The target is the bacterial peroxide-responsive repressor PerR.

Target sequence: MNKRNTIQRSLVLETVQELQCHATADEIYDTIVKKHPNVSRGTVYRNLNLLSDIGEIRKIEMPSGADRFDHQCHEHYHARCLKCGRVFDVEMEFIADMEKNIKNTHGFEFIGHDVIFKGICLECNT

Starting minibinder sequence: PTAEERQVAAMIDRQVARVQEQARRNVEQAAKEGRTLRGIRARFERILRQLYDDGDPTEERRRELQEIMERFWAEANAEIERRRRQ

All structures and binding effects described here are computed, and none has been measured.

## Round 1: R35L+Q50L

Binder Arg35 sits in a loop with no stable target contact, while Gln50, in helix 2, rests against target Leu50. The R35L+Q50L variant's predicted affinity is about the same, so the starting design remains the template.

The leucine at position 50 keeps that packing, and its backbone hydrogen-bonds to target Arg9. Position 35 stays unengaged. Neither original side chain appears essential here.

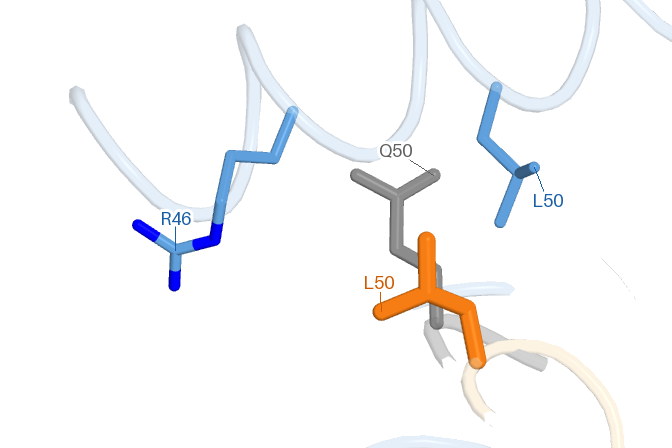
Q50L, with the old side chain in gray, the new one in orange, and target Arg46 and Leu50 in blue. Throughout, dashed lines are the polar contacts of just the one model drawn; the text follows the consensus of the predictions, so the two can differ.

## Round 2: I12V+Q15H

In binder helix 1, Ile12 touches target Thr6, while Gln15 hydrogen-bonds to target Arg9 and Glu56 and lies against Ile54 and Glu56. Predicted binding after I12V+Q15H remains comparable, and the template is unchanged.

Val12 loses steady contact with the target. His15 keeps glutamine's partners and adds packing against target Arg9. Histidine seems an adequate polar stand-in, although the two substitutions could be offsetting each other.

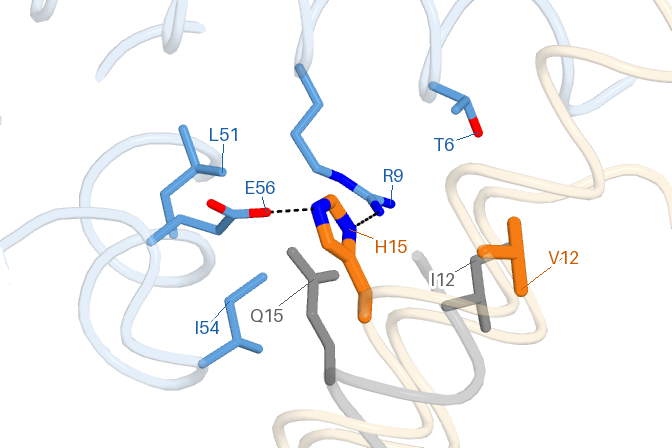
I12V+Q15H with target Thr6, Arg9, Leu51, Ile54 and Glu56.

## Round 3: R35H+T58N

Binder Arg35 and Thr58 are loop residues without a lasting contact to PerR. Introducing R35H+T58N is expected to leave binding intact, and the pair is not carried forward.

Neither new residue engages the target, which probably accounts for the result. Elsewhere, binder Glu4 and Val8 reach target Ile7 and binder Ile12 leaves target Thr6, with no evident net benefit.

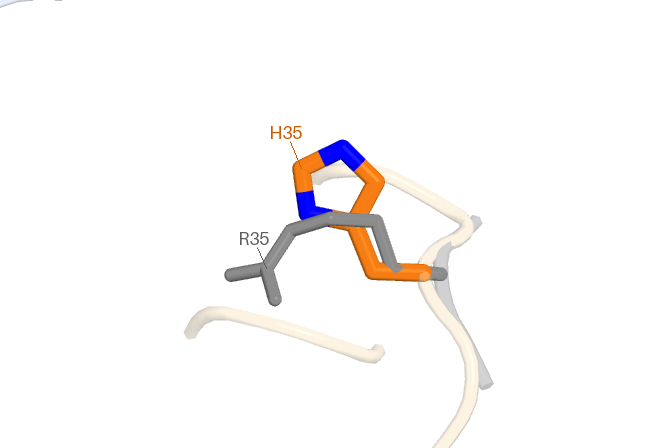
R35H, with the old binder overlaid on the new pose and no target residue near enough to draw.

## Round 4: E5D

Binder Glu5, early in helix 1, only grazes target Lys3. The computed effect of E5D on binding is positive, and this variant becomes the template.

Asp5 forms a salt bridge with target Lys3, whose backbone also gains a hydrogen bond to that of binder Asp54. Binder Glu4 and Val8 settle against target Ile7, while binder Ile12 eases off target Thr6. Since the charge is unchanged, the likely advantage is geometric, with the shorter side chain placing its carboxylate better.

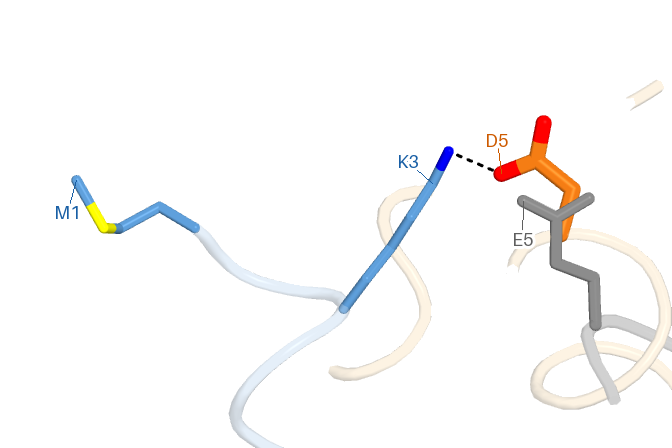
E5D with target Met1 and Lys3.

## Round 5: I12V

Binder Ile12 now makes only glancing contact with target Thr6. With I12V, the binder is predicted to hold the target more firmly, and the substitution joins the template.

Valine touches the threonine just as lightly, so its own contacts do not explain the gain. Binder Asp54 now lies against target Arg9, and the backbone of binder Gly55 hydrogen-bonds to target Thr6. A smaller residue may let the end of helix 2 sit closer. The same substitution brought no net gain in round 2, but there it came with Q15H and without Asp5.

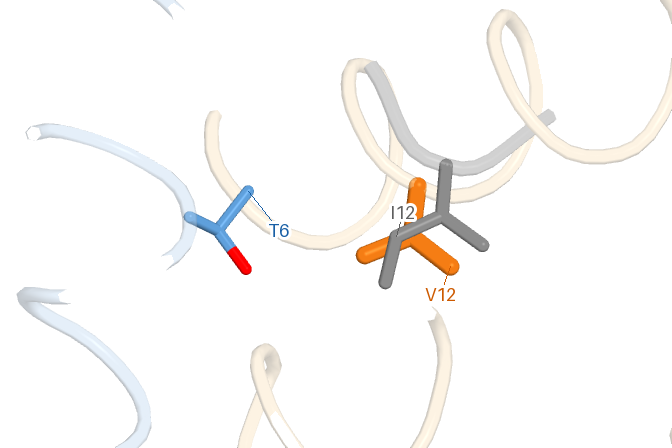
I12V beside target Thr6.

## Round 6: E4V

Binder Glu4, in helix 1, leans on target Ile7. The E4V change hurts predicted binding and is dropped.

Val4 hardly reaches the isoleucine, and the backbones of binder Asp54 and Gly55 lose their hydrogen bonds to target Thr6. Reach seems to matter more than hydrophobicity here: glutamate's methylenes can cover a surface that short, branched valine misses.

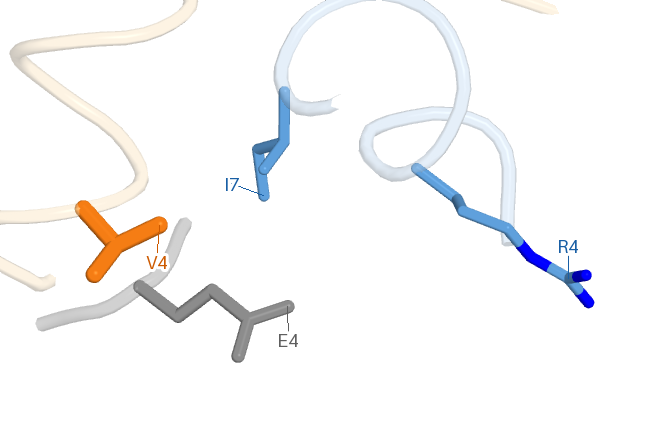
E4V with target Arg4 and Ile7.

## Round 7: R43I+D53N

Binder Arg43, in helix 2, holds target Asp53 through a salt bridge and a hydrogen bond to its backbone. The binder's own Asp53 brushes target Asn2. The R43I+D53N variant's predicted affinity decreases sharply, and the template stands.

Neither replacement keeps a stable contact, and the backbone hydrogen bonds to target Thr6 disappear. Binder Arg46 pairs with target Asp53 instead, without rescuing the design. Losing Arg43 is a plausible cause, but its share cannot be separated from that of D53N.

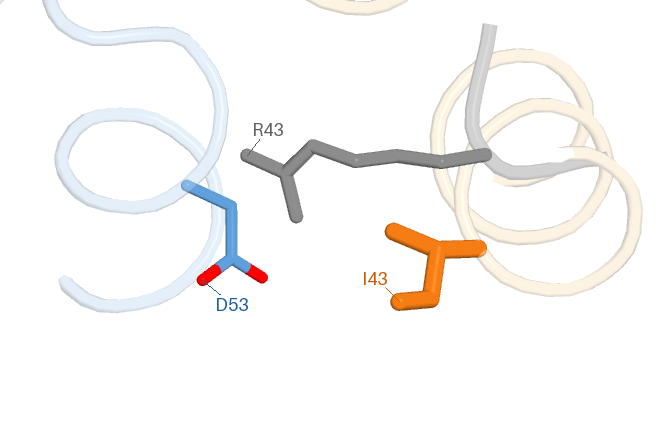
R43I opposite target Asp53.

## Round 8: Q15F+Q22N

Binder Gln15 hydrogen-bonds to target Arg9 and Glu56 and touches Arg9 and Ile54. Further along helix 1, binder Gln22 bonds to the backbone of target Asp53. Modelled binding improves after Q15F+Q22N, and both enter the template.

Phe15 nestles among target Leu13, Leu51 and Ile54, flanked by Arg9 and Glu56. Binder Asn22 bonds to the backbone of target Ile54, and binder Arg18 gains packing against target Ile54 and Gly55. An aromatic ring probably covers this hydrophobic patch well enough to outweigh the lost hydrogen bonds, though Q22N may also contribute.

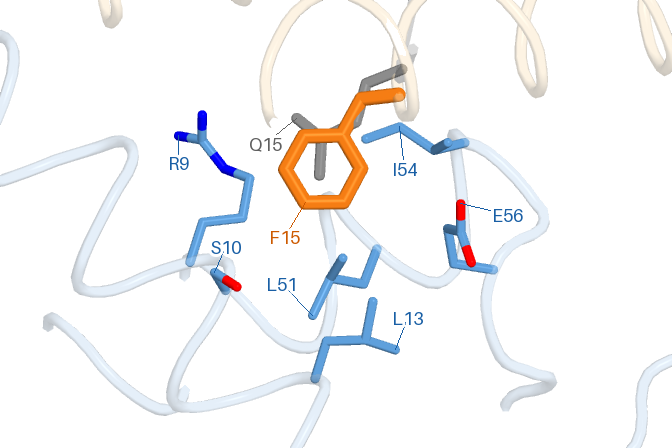
Q15F among target Arg9, Ser10, Leu13, Leu51, Ile54 and Glu56.

## Round 9: R18H+Q50D

Binder Arg18, in helix 1, stretches along target Ile54, Gly55 and Glu56, hydrogen-bonding to the glycine backbone. Binder Gln50 only skims target Arg9 and Leu50. Introducing R18H+Q50D is expected to lower binding, so neither is kept.

His18 hydrogen-bonds to and touches target Glu56 but loses the rest of that stretch, and Asp50 finds no partner. Histidine's shorter reach and weaker positive character may be responsible, as may an acid placed near target Leu50.

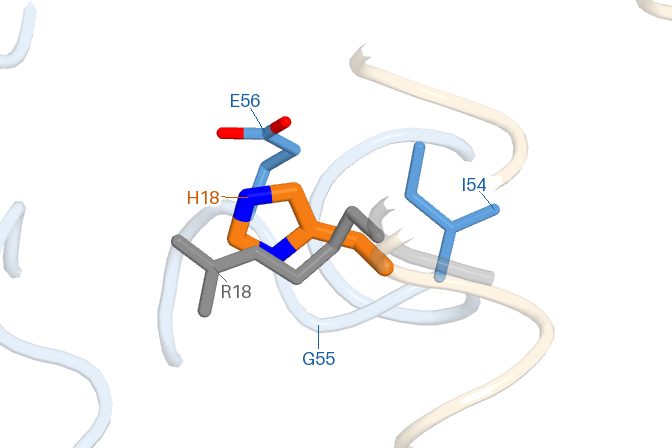
R18H with target Ile54, Gly55 and Glu56.

## Round 10: M11L+V19A

In helix 1, binder Met11 lies on target Thr6 and Ser10, and binder Val19 meets target Ile54. The predicted effect of M11L+V19A is positive, and the template takes both.

Leu11 and Ala19 keep the same partners. Binder Asn22 now rests on target Ile54 and moves its hydrogen bond to the target Asp53 backbone, while binder Leu51 reaches target Leu50. More compact side chains may allow a closer fit, but neither substitution can be credited alone.

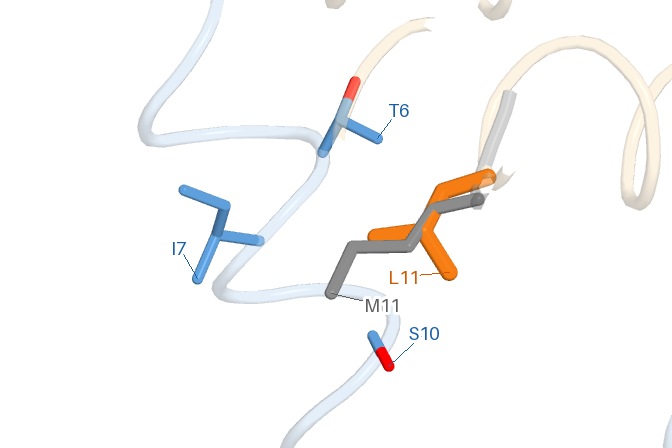
M11L with target Thr6, Ile7 and Ser10.

## Round 11: D53T

Binder Asp53, near the end of helix 2, hydrogen-bonds through its backbone to target Asn2. With D53T, the modelled binder holds the target less firmly, so aspartate stays.

Thr53 has no steady contact, and its neighbours loosen too. Binder Asp54 loses its bond to target Thr6 and its packing on Arg9, and binder Asp56 leaves target Lys3. A β-branched residue may distort this helix end, or lost negative charge may matter, which would also fit the D53N-containing variant.

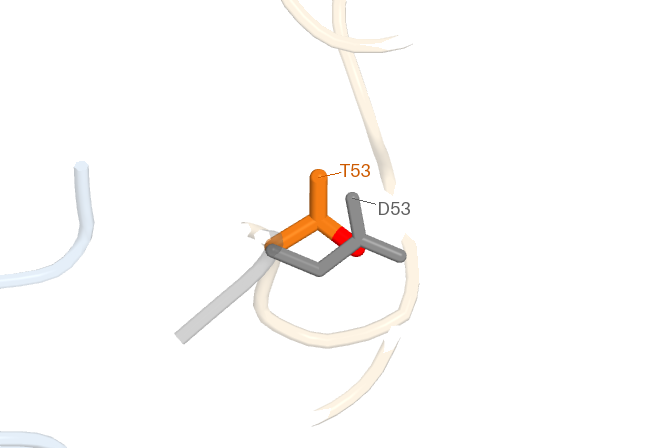
D53T, with no target residue close enough to show.

## Round 12: D54A

Binder Asp54 closes helix 2. It forms a salt bridge with target Arg9, hydrogen-bonds to target Asn5, lies against both, and bonds through its backbone to target Thr6. The D54A change hurts computed binding and is not adopted.

Ala54 retains none of these contacts, and binder Asp53 and Asp56 also let go of the target. A methyl group cannot replace the polar network that appears to secure this segment.

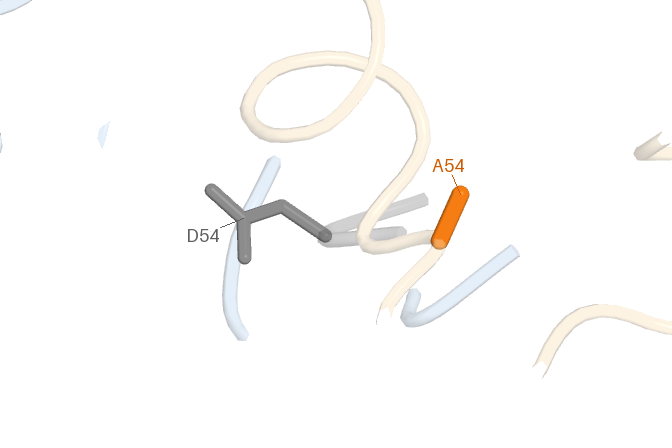
D54A, with the old binder superposed on the new pose and no target residue within drawing range.

## Round 13: D56Q

Binder Asp56, in the loop after helix 2, touches target Lys3. The D56Q variant's predicted affinity is maintained, and the template keeps aspartate.

Gln56 gives up the contact without disturbing others. It seems dispensable, perhaps because binder Asp5 already supplies the lysine's charge partner.

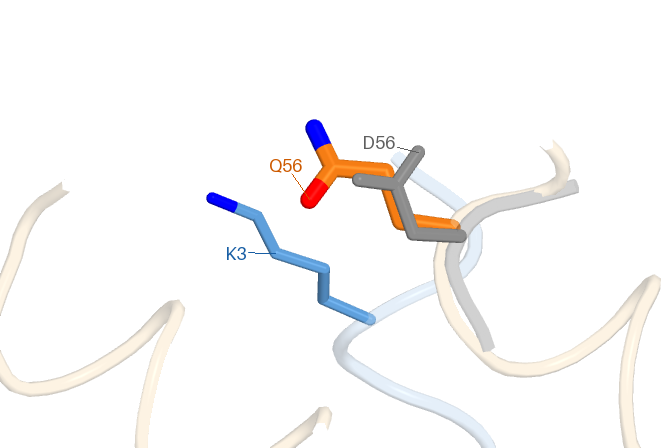
D56Q near target Lys3.

## Round 14: D54N

This substitution puts an amide in place of the carboxylate of binder Asp54, the residue engaging target Asn5, Thr6 and Arg9. Predicted binding deteriorates after D54N, leaving the template as it is.

Despite its similar shape, asparagine keeps no stable contact, and binder Asp53 and Asp56 again disengage. Taken with D54A, this suggests that the position needs the negative charge, most likely for target Arg9.

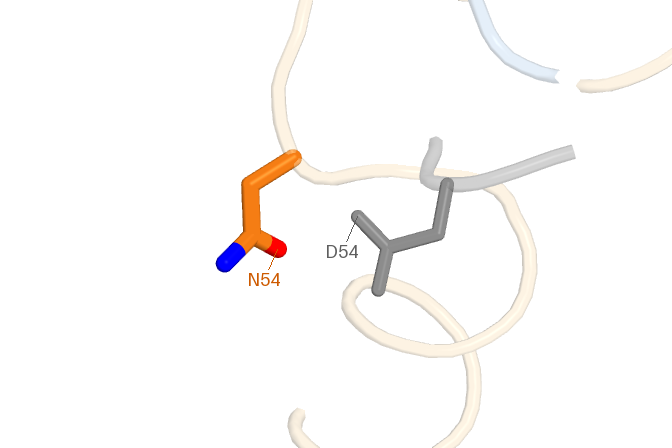
D54N, with the old binder laid over the new pose and no target residue near enough to include.

## Round 15: R18E

Binder Arg18 runs alongside target Ile54, Gly55 and Glu56. Introducing R18E is predicted to lower binding, and arginine is retained.

Glu18 still touches target Ile54 and Glu56 but misses Gly55, and it brings its negative charge close to that of Glu56. Repulsion and reduced coverage are the likely costs. A preference for a long, positive side chain also fits round 9.

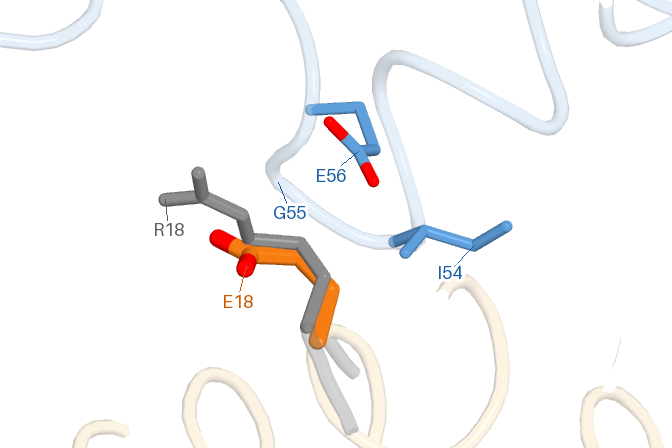
R18E beside target Ile54, Gly55 and Glu56.

## Round 16: V8I

Binder Val8, in helix 1, sits among target Lys3, Thr6 and Ile7. The computed effect of V8I is neutral, so valine stays.

Ile8 meets the same residues, while binder Asp53 loses its backbone bond to target Asn2. The site apparently has room for an extra carbon but gains little from it.

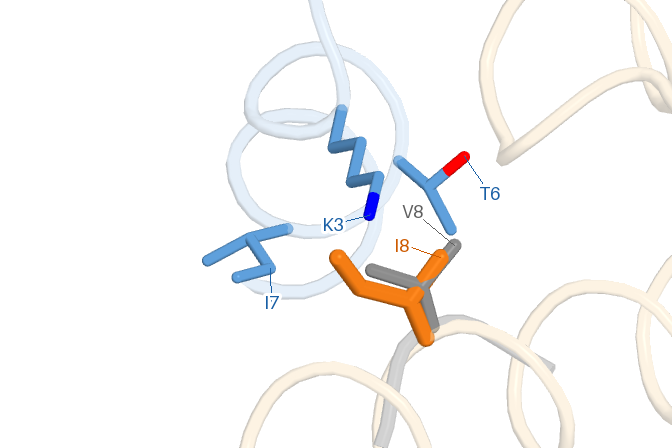
V8I with target Lys3, Thr6 and Ile7.

## Round 17: F15M+R43A

Binder Phe15 covers target Arg9, Leu13, Leu51, Ile54 and Glu56, and binder Arg43 forms a salt bridge with target Asp53. With F15M+R43A, the binder is predicted to hold the target far less firmly, and the pair is discarded.

Met15 no longer reaches target Leu13 or Glu56, and Ala43 makes no lasting contact. Thinner coverage of the patch and the missing salt bridge could both contribute. Both sharp declines involve removing Arg43, but each includes a second substitution.

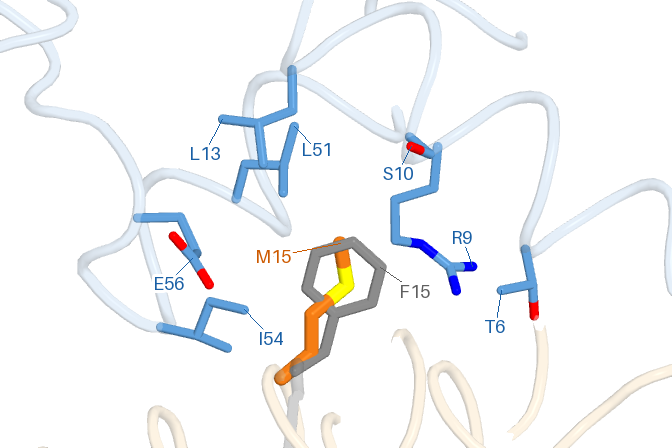
F15M with nearby target residues including Arg9, Leu13, Leu51, Ile54 and Glu56.

## The resulting design

The best design is the template from round 10, carrying E5D+M11L+I12V+Q15F+V19A+Q22N. Its predicted binding is far better than that of the start, and its interface is modelled with confidence.

Final sequence: PTAEDRQVAALVDRFVARAQENARRNVEQAAKEGRTLRGIRARFERILRQLYDDGDPTEERRRELQEIMERFWAEANAEIERRRRQ

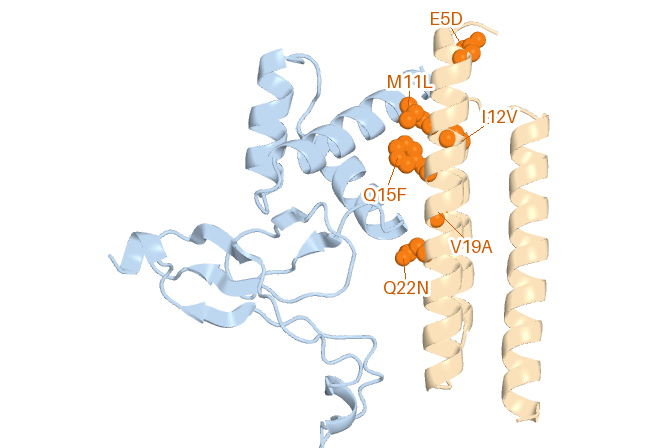
The whole final complex, with the target in pale blue, the binder in pale orange and the side chains that differ from the start as orange spheres.

## What PerR wants from a binder

On binder helix 1, the predictions favor phenylalanine at 15 over target Leu13, Leu51 and Ile54, with asparagine at 22 bonding to the target backbone. Compact Leu11 and Ala19 also suit this face, though the evidence for these four residues comes from paired substitutions. Arginine is preferred at 18, beside target Glu56, and an acid there is best avoided. Binder Arg14 forms a salt bridge with the same glutamate but is untested.

Toward the target's N-terminus, the predictions favor aspartate at binder position 5 for target Lys3, valine at 12, and glutamate over valine at 4 to reach target Ile7. Binder position 8 accepts valine or isoleucine.

On helix 2, they favor aspartate at 54 for target Asn5 and Arg9, where even asparagine falls short, and aspartate over threonine at 53. Binder Arg43, opposite target Asp53, is probably worth preserving. Loop position 56 tolerates glutamine. Binder Arg35 tolerates replacement while unengaged, but in the final model it pairs with target Glu109 and touches Ile111, so that freedom may no longer hold.